Side-chain chemistry at an antibody interface with an anti-anti-sigma regulatory factor

A site that mixes nonpolar and charged side chains poses a double problem: a binder must shield the former from water without burying the latter unpaired. The largely helical site examined here, on an anti-anti-sigma regulatory factor from Rhodospirillales, was of this kind. All structures and binding outcomes described were computed, and none was measured.

The target sequence was: MKALLSHAESVLTVSLDGCLDHTAGSSCQQLIDEIAPIRVSRVVLDLSRVPRIDSVGLGMLHLVRDTVTGIGARMTLRGAPPTVLRLLELTGSDQVFDLE

The starting antibody Fv was: VH: QVQLVQSGAEVKKPGASVKVSCKAFGYTNLFYNIHWVRQAPGQGLEWVGWINFFYGVTRYAQKFQGRVTMTRDTSISTAYMELSRLRSDDTAVYYCARMDLRGDDYLDSWGQGTMVTVSS VL: DIQMTQSPSSVSASVGDRVTIACQASQYNGLPVNWYQQRPGKAPQLLIYKTSSLASGVPSRFSGSGSGTDFTLTINSLQPEDFATYYCQQYTRKSMTFGGGTKLEIK

The predicted pose of the binder on its target:
Amino acid sequence: MKALLSHAESVLTVSLDGCLDHTAGSSCQQLIDEIAPIRVSRVVLDLSRVPRIDSVGLGMLHLVRDTVTGIGARMTLRGAPPTVLRLLELTGSDQVFDLE
Amino acid sequence: QVQLVQSGAEVKKPGASVKVSCKAFGYTNLFYNIHWVRQAPGQGLEWVGWINFFYGVTRYAQKFQGRVTMTRDTSISTAYMELSRLRSDDTAVYYCARMDLRGDDYLDSWGQGTMVTVSS
Amino acid sequence: DIQMTQSPSSVSASVGDRVTIACQASQYNGLPVNWYQQRPGKAPQLLIYKTSSLASGVPSRFSGSGSGTDFTLTINSLQPEDFATYYCQQYTRKSMTFGGGTKLEIK
């Protein structure tokens, strides 16, 4: 899993590419470390290039959100593909995360 | 192989509440939803809602919104459905059923059912 | 929300017959249909998933097909244990919907 960060005004956009599963752990930690010093009011995770997510990947999304909350920002999930969006909805992640 | 075992039959008066349990065997770290489906005597299947077993998040059919509460206890692998302000037309067999989130949108295992009778 | 219409609501047939049960979704949504068998006095059991895949232990005389809004369950060469009620089902993003059921009875 790769992450591309783009900062404009008070919004950080994080474009994820690759599966959010057990193989993404080190990439997730790197992302958390990159977000922690940044000061924005909103972080957008773009999931449009994430073909799959599992229970480990959902845990990583919670860790990223905890980091984003810790810097005083709100997190939004954007562009989840149909297979990922369905899993987010079936886990109630649409009630936990902001989806757009 | 998952097996779902439900609590026993209940007889209730109108206005009361009922809490039905559904214990899962054969799974310890499971990524699944427990659905509740009811069947009135001689009638078809009616979906009540689901609880995500891992996160505890719920979704209810609109008809039951405000009267149903679903909970779970992960330490004993048990899901619960509580239906309040019972009416005679709530008389039905209540089933729990599992949807494995790694699969598609089907119910691969069903409990034996719990008869709930609401009568004065 | 999607409504699932099954037809016929009941059918009378003999052992050895071929029976076809229809299920129609009220709107096209690109989703597969699942089928459940419920024997008298028993809980439903998964019969067919993803429109055409047989659940574990289901005999090959059962088959499912369809696409769009129209789906069918076919039972070739009925056996005594096949006399039951059959339900189709879809889960959309927010709700699960069952067909009204088709009761298969001995003629």

Binder residues are labelled HC (heavy chain) or LC (light chain) and numbered sequentially along each chain; unlabelled residues belong to the target. In the starting model, the heavy-chain loops covered target L58, L87, L90 and T91, while salt bridges engaged target R86, E89 and D94. Each design was made from the running best, initially this Fv, and compared with it.

The first design combined HC N52Y + HC D105P. HC N52 had rested against target T91, and HC D105 had packed beside R86 and formed a salt bridge with it. The pair ranked far lower, and no reliable complex was predicted. Tyrosine may have crowded T91, while proline removed a charge and would have constrained CDR-H3, but the two effects could not be separated.

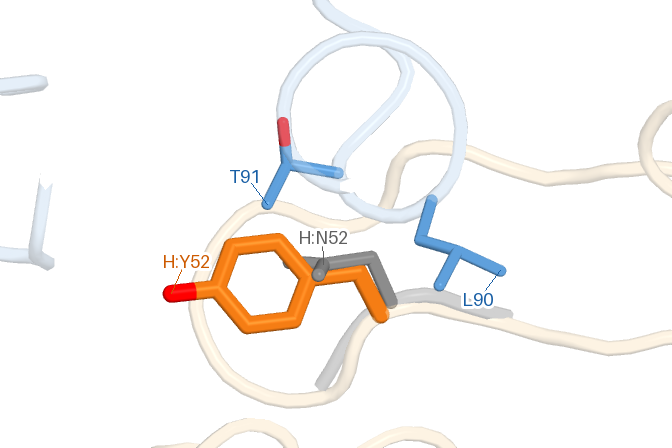
HC N52Y is overlaid on the earlier pose near target L90 and T91, with the old side chain gray, the new one orange and target residues blue. Each close-up shows one of several predicted models, with close polar atoms joined by dashes; only those that persist from model to model count as bonds in the text.

In HC V57W + LC R93S, the replaced valine had touched target G92, and the arginine had paired with E89. The calculation strongly disfavored this design and could not place it on the target with confidence. The bulk of the indole, the loss of the positive charge, or both could have been responsible.

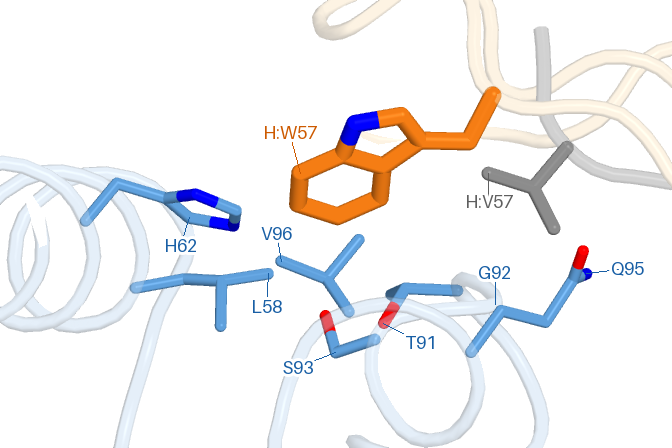
HC V57W is shown with target residues including H62, T91, G92 and V96.

HC D105Y exchanged the aspartate paired with target R86 for an aromatic residue. It was predicted to be tolerated, with no clear gain, and was not kept. The tyrosine lay against R86 and L90, suggesting that added packing roughly compensated for the missing salt bridge.

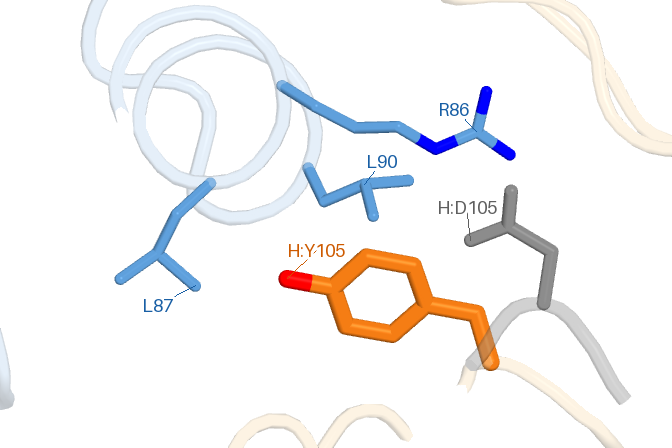
HC D105Y is shown beside target R86, L87 and L90.

HC N33W replaced a CDR-H1 asparagine that had hydrogen-bonded to the backbone of target L90. This single mutation was predicted to be severely damaging, and the binding mode became uncertain. A compact amide can approach the target's main chain closely, and tryptophan was probably too large to do the same.

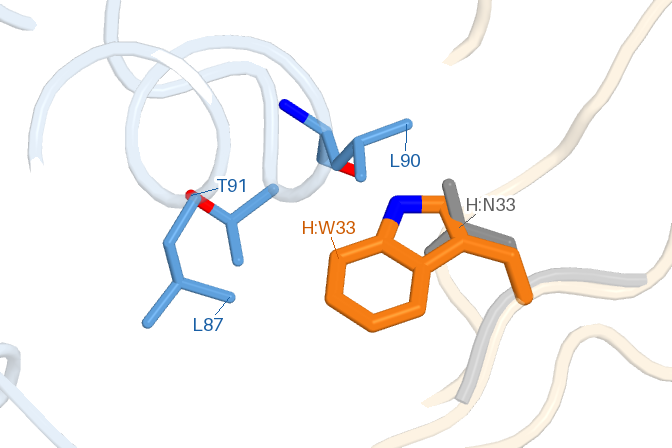
HC N33W is overlaid on the earlier pose near target L87, L90 and T91.

HC L101Y + HC D105Y altered two CDR-H3 residues, a leucine that had contacted target L87 and L90 and the aspartate facing R86. The design greatly underperformed in silico and gave no dependable pose. Because HC D105Y alone had been tolerated, the likely cause was the larger, more polar ring at HC 101, either by itself or together with the second tyrosine.

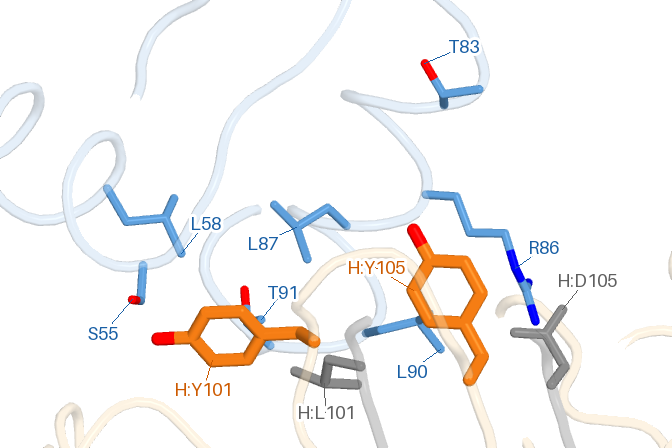
HC L101Y + HC D105Y is shown with target residues including R86, L87, L90 and T91.

HC V57L lengthened the CDR-H2 side chain lying against target G92 by one carbon. It ranked higher and became the running best. Leucine retained G92 and reached V96, plausibly covering nonpolar surface beyond the reach of valine. Nearby, HC W50 gained contact with T91, while HC Y55 and HC R59 formed hydrogen bonds to the backbones of G59 and E89, respectively.

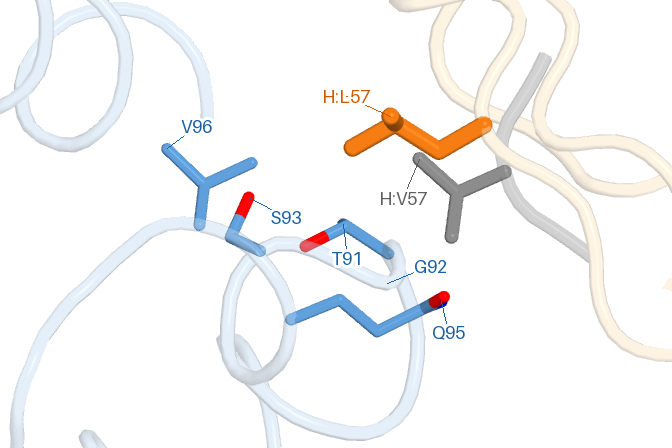
HC V57L is shown with target T91, G92, S93, Q95 and V96.

The next design was HC N52L + HC Y55L. The asparagine had contacted target T91, and the tyrosine had lain against L58 and H62 while hydrogen-bonding to the G59 backbone. These mutations were predicted to weaken binding greatly, and no trustworthy pose emerged. The loop may have depended on a small polar residue at HC 52, a flat ring at HC 55, or both.

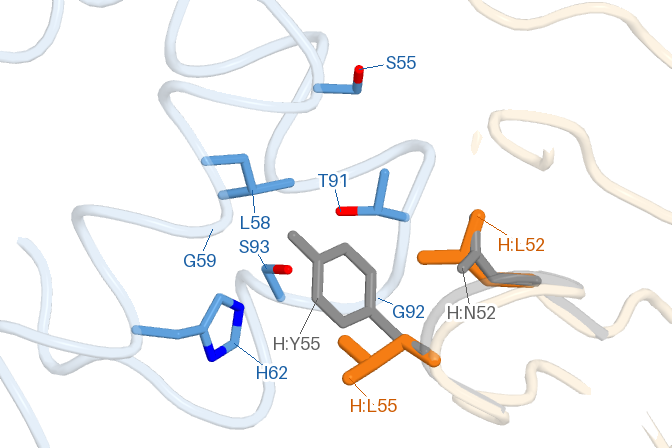
HC N52L + HC Y55L is overlaid on the earlier pose near target L58, G59, H62 and T91.

HC T58Q changed a residue whose backbone had hydrogen-bonded to target Q95. The ranking was essentially unchanged, so threonine stayed. Glutamine made the same bond, as might be expected of an interaction that did not involve the binder's side chain.

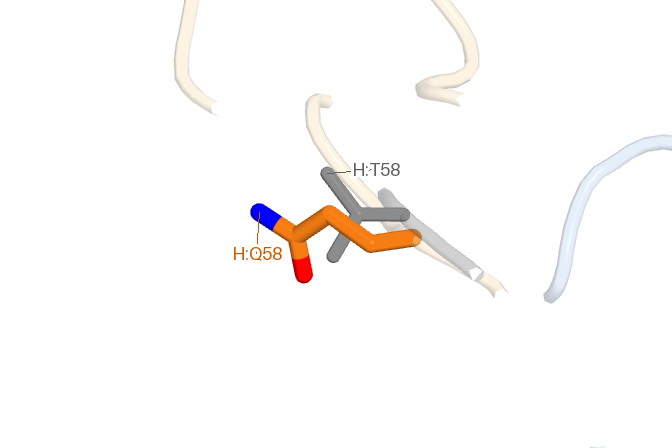
HC T58Q is shown with no target residue near enough to be drawn.

In HC L57F + LC Y91L, the original leucine had covered target G92 and V96, and the tyrosine had touched L90. The calculation favored the pair, and both mutations were carried forward. HC F57 spread across T91, G92, S93 and V96, and LC L91 remained on L90. HC Y55, HC M99 and the HC G103 backbone picked up contacts with T91, L90 and R86, respectively, although HC R59 lost its hydrogen bond to E89 and LC K94 a salt bridge to D94. A ring may have suited the surface left open by target G92, which has no side chain, but neither mutation was tested alone.

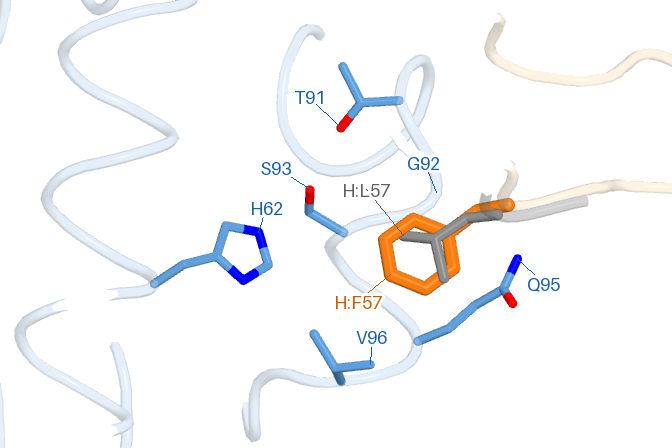
HC L57F is shown with target H62, T91, G92, S93, Q95 and V96.

HC D105Y was then tested in this background, again replacing a salt-bridge partner of target R86. It ranked about level with the running best and was set aside. Tyrosine once more met R86 and L90, and HC F31 gained L58, but several contacts disappeared, including that of HC L101 with L90. The exchange appeared to be an even one.

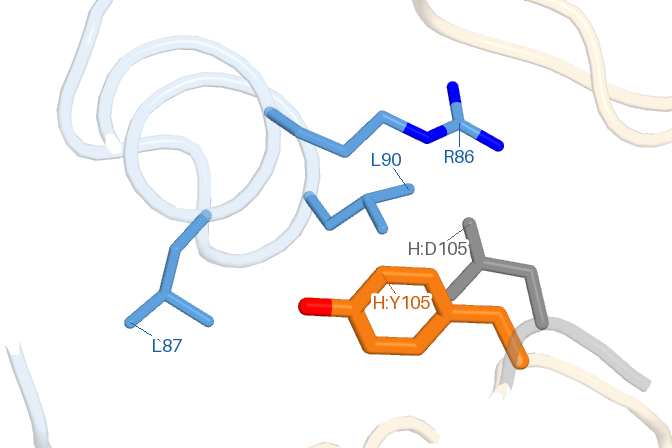
HC D105Y is shown with target R86, L87 and L90.

HC F31M + HC R59S replaced a ring spanning target S55, L87 and T91 and an arginine paired with D94. This design ranked far lower. Methionine kept only S55, and serine made no persistent contact, although LC K94 now paired with D94. Both the reduced nonpolar coverage and the missing arginine were plausible causes, and their shares remained unresolved.

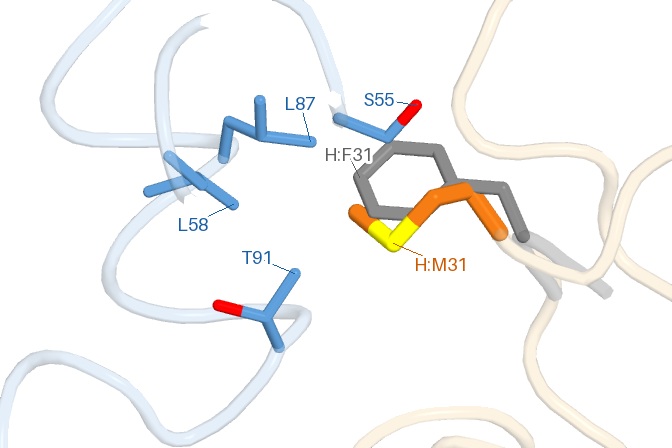
HC F31M is shown with target S55, L58, L87 and T91.

In HC Y55F + LC L31D, the tyrosine had contacted target L58, H62 and T91 and hydrogen-bonded to the G59 backbone, whereas the leucine had no consistent partner. The design outperformed the running best in silico and replaced it. Phenylalanine preserved the packing, suggesting that the hydroxyl was dispensable. LC D31 made no stable contact in this model, while HC F31 gained L58 and LC K94 engaged E89 and D94. The contacts of the mutated residues did not clearly explain the gain.

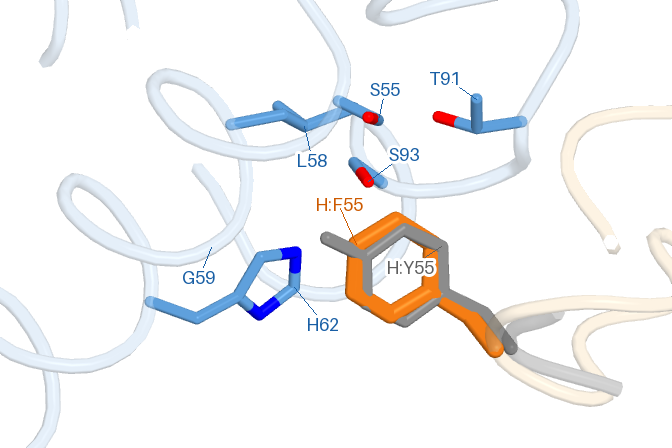
HC Y55F is shown with target residues including L58, G59, H62 and T91.

HC F54M + HC F57Y changed two phenylalanines, the first without a lasting target contact and the second lying across H62, T91, G92, S93 and V96. The pair was predicted to be advantageous and became the running best. HC M54 reached S55, and HC Y57 kept the ring's contacts while adding a hydrogen bond to H62. Either addition could have helped, apparently outweighing losses such as the HC G103 backbone bond to R86.

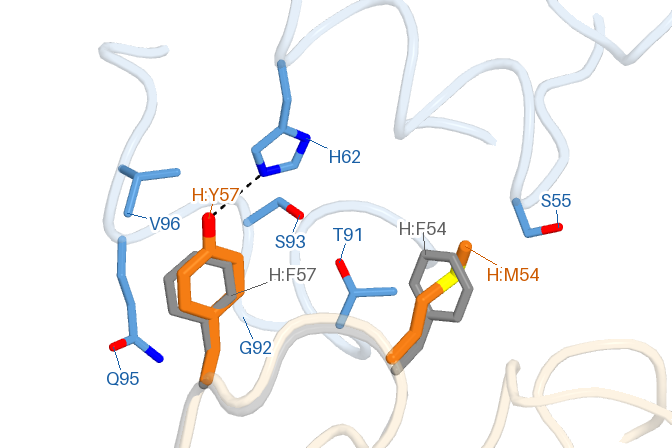
HC F54M + HC F57Y is shown with target residues including S55, H62, G92 and V96.

HC D105Q + LC D31E involved two aspartates that, in the model of the running best, both formed salt bridges with target R86. The combination was predicted to be tolerated but no better, and was not adopted. Glutamine hydrogen-bonded to R86 and touched L90, while glutamate maintained the light-chain salt bridge. As with tyrosine, other contacts seemed able to substitute for a charge at HC 105.

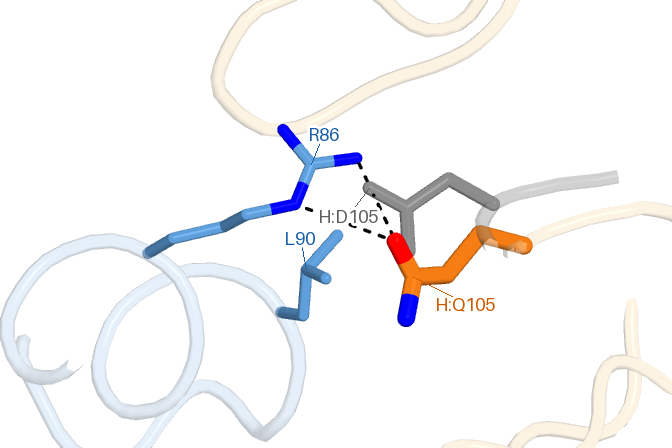
HC D105Q is shown beside target R86 and L90.

HC L101V shortened a side chain that had rested on target L90 and T91. It was predicted to weaken binding, and leucine was retained. Valine touched the same residues, although HC Y57 lost contact with T91. The shorter, beta-branched side chain may have filled the space less well, a difference the contacts alone did not establish.

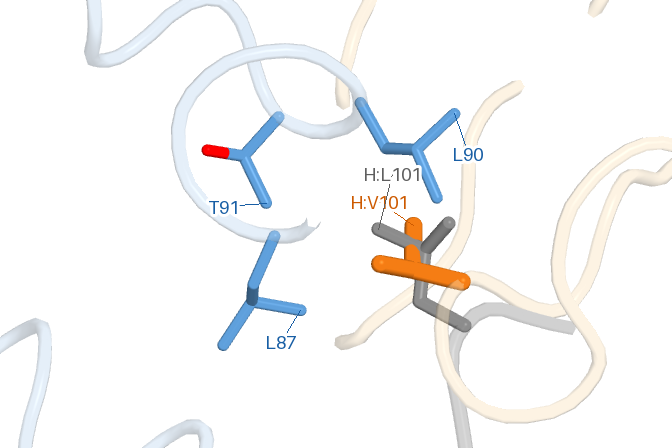
HC L101V is shown with target L87, L90 and T91.

In HC N52Y + LC T92V, the asparagine had lain against target T91, and the threonine had no regular contact. The calculation strongly disfavored the pair. HC Y52 still touched T91 and LC V92 remained unengaged, but despite some new contacts elsewhere, HC F31 lost T91, HC W50 lost G92 and HC F55 lost L58. This pattern suggested that the tyrosine had disturbed its aromatic neighbors, although it was never tested alone.

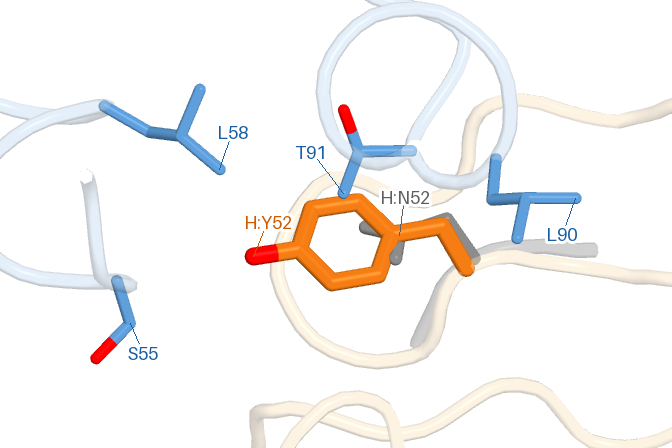
HC N52Y is shown with target S55, L58, L90 and T91.

The best design overall carried HC F54M + HC Y55F + HC V57Y + LC L31D + LC Y91L relative to the starting Fv, and it ranked far higher than that Fv, with a confidently predicted interface.

Its sequence was: VH: QVQLVQSGAEVKKPGASVKVSCKAFGYTNLFYNIHWVRQAPGQGLEWVGWINFMFGYTRYAQKFQGRVTMTRDTSISTAYMELSRLRSDDTAVYYCARMDLRGDDYLDSWGQGTMVTVSS VL: DIQMTQSPSSVSASVGDRVTIACQASQYNGDPVNWYQQRPGKAPQLLIYKTSSLASGVPSRFSGSGSGTDFTLTINSLQPEDFATYYCQQLTRKSMTFGGGTKLEIK

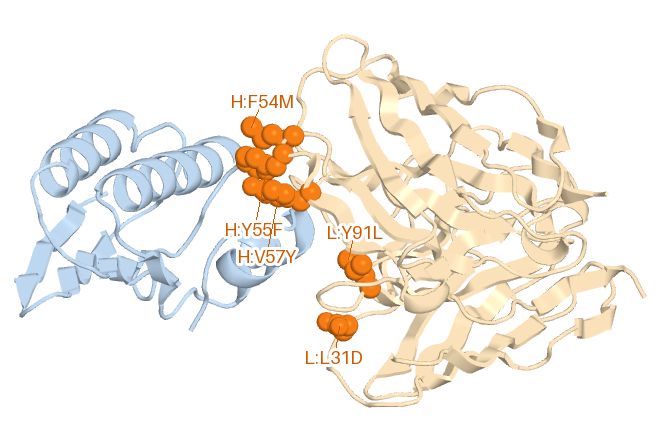
The whole final complex is shown with the target pale blue, the binder pale orange and side chains differing from the start as orange spheres.

Taken together, the predictions favored a fitted nonpolar cover over target L58, L87, L90 and T91, supplied by rings at HC 31, HC 50 and HC 55 and by HC M99, HC L101 and LC L91. At HC 57 they favored enough reach to span G92 and V96: leucine improved on valine, and phenylalanine and then tyrosine, which also bonded to H62, appeared in higher-ranking pairs. Around this core, the favored design set HC R59 against D94, LC R93 against E89 and acidic residues against R86. HC 105 also accepted tyrosine or glutamine, and HC 58, which acted through its backbone, accepted glutamine.

The predictions argued against adding bulk indiscriminately near target L90 and T91. They favored keeping compact asparagines at HC 33 and HC 52, and leucine over valine or tyrosine at HC 101. Tryptophan at HC 57, loss of the ring at HC 31 or HC 55, and removal of either arginine all occurred in strongly disfavored designs, although these cautions, like those about HC 52 and HC Y101, rested on paired mutations.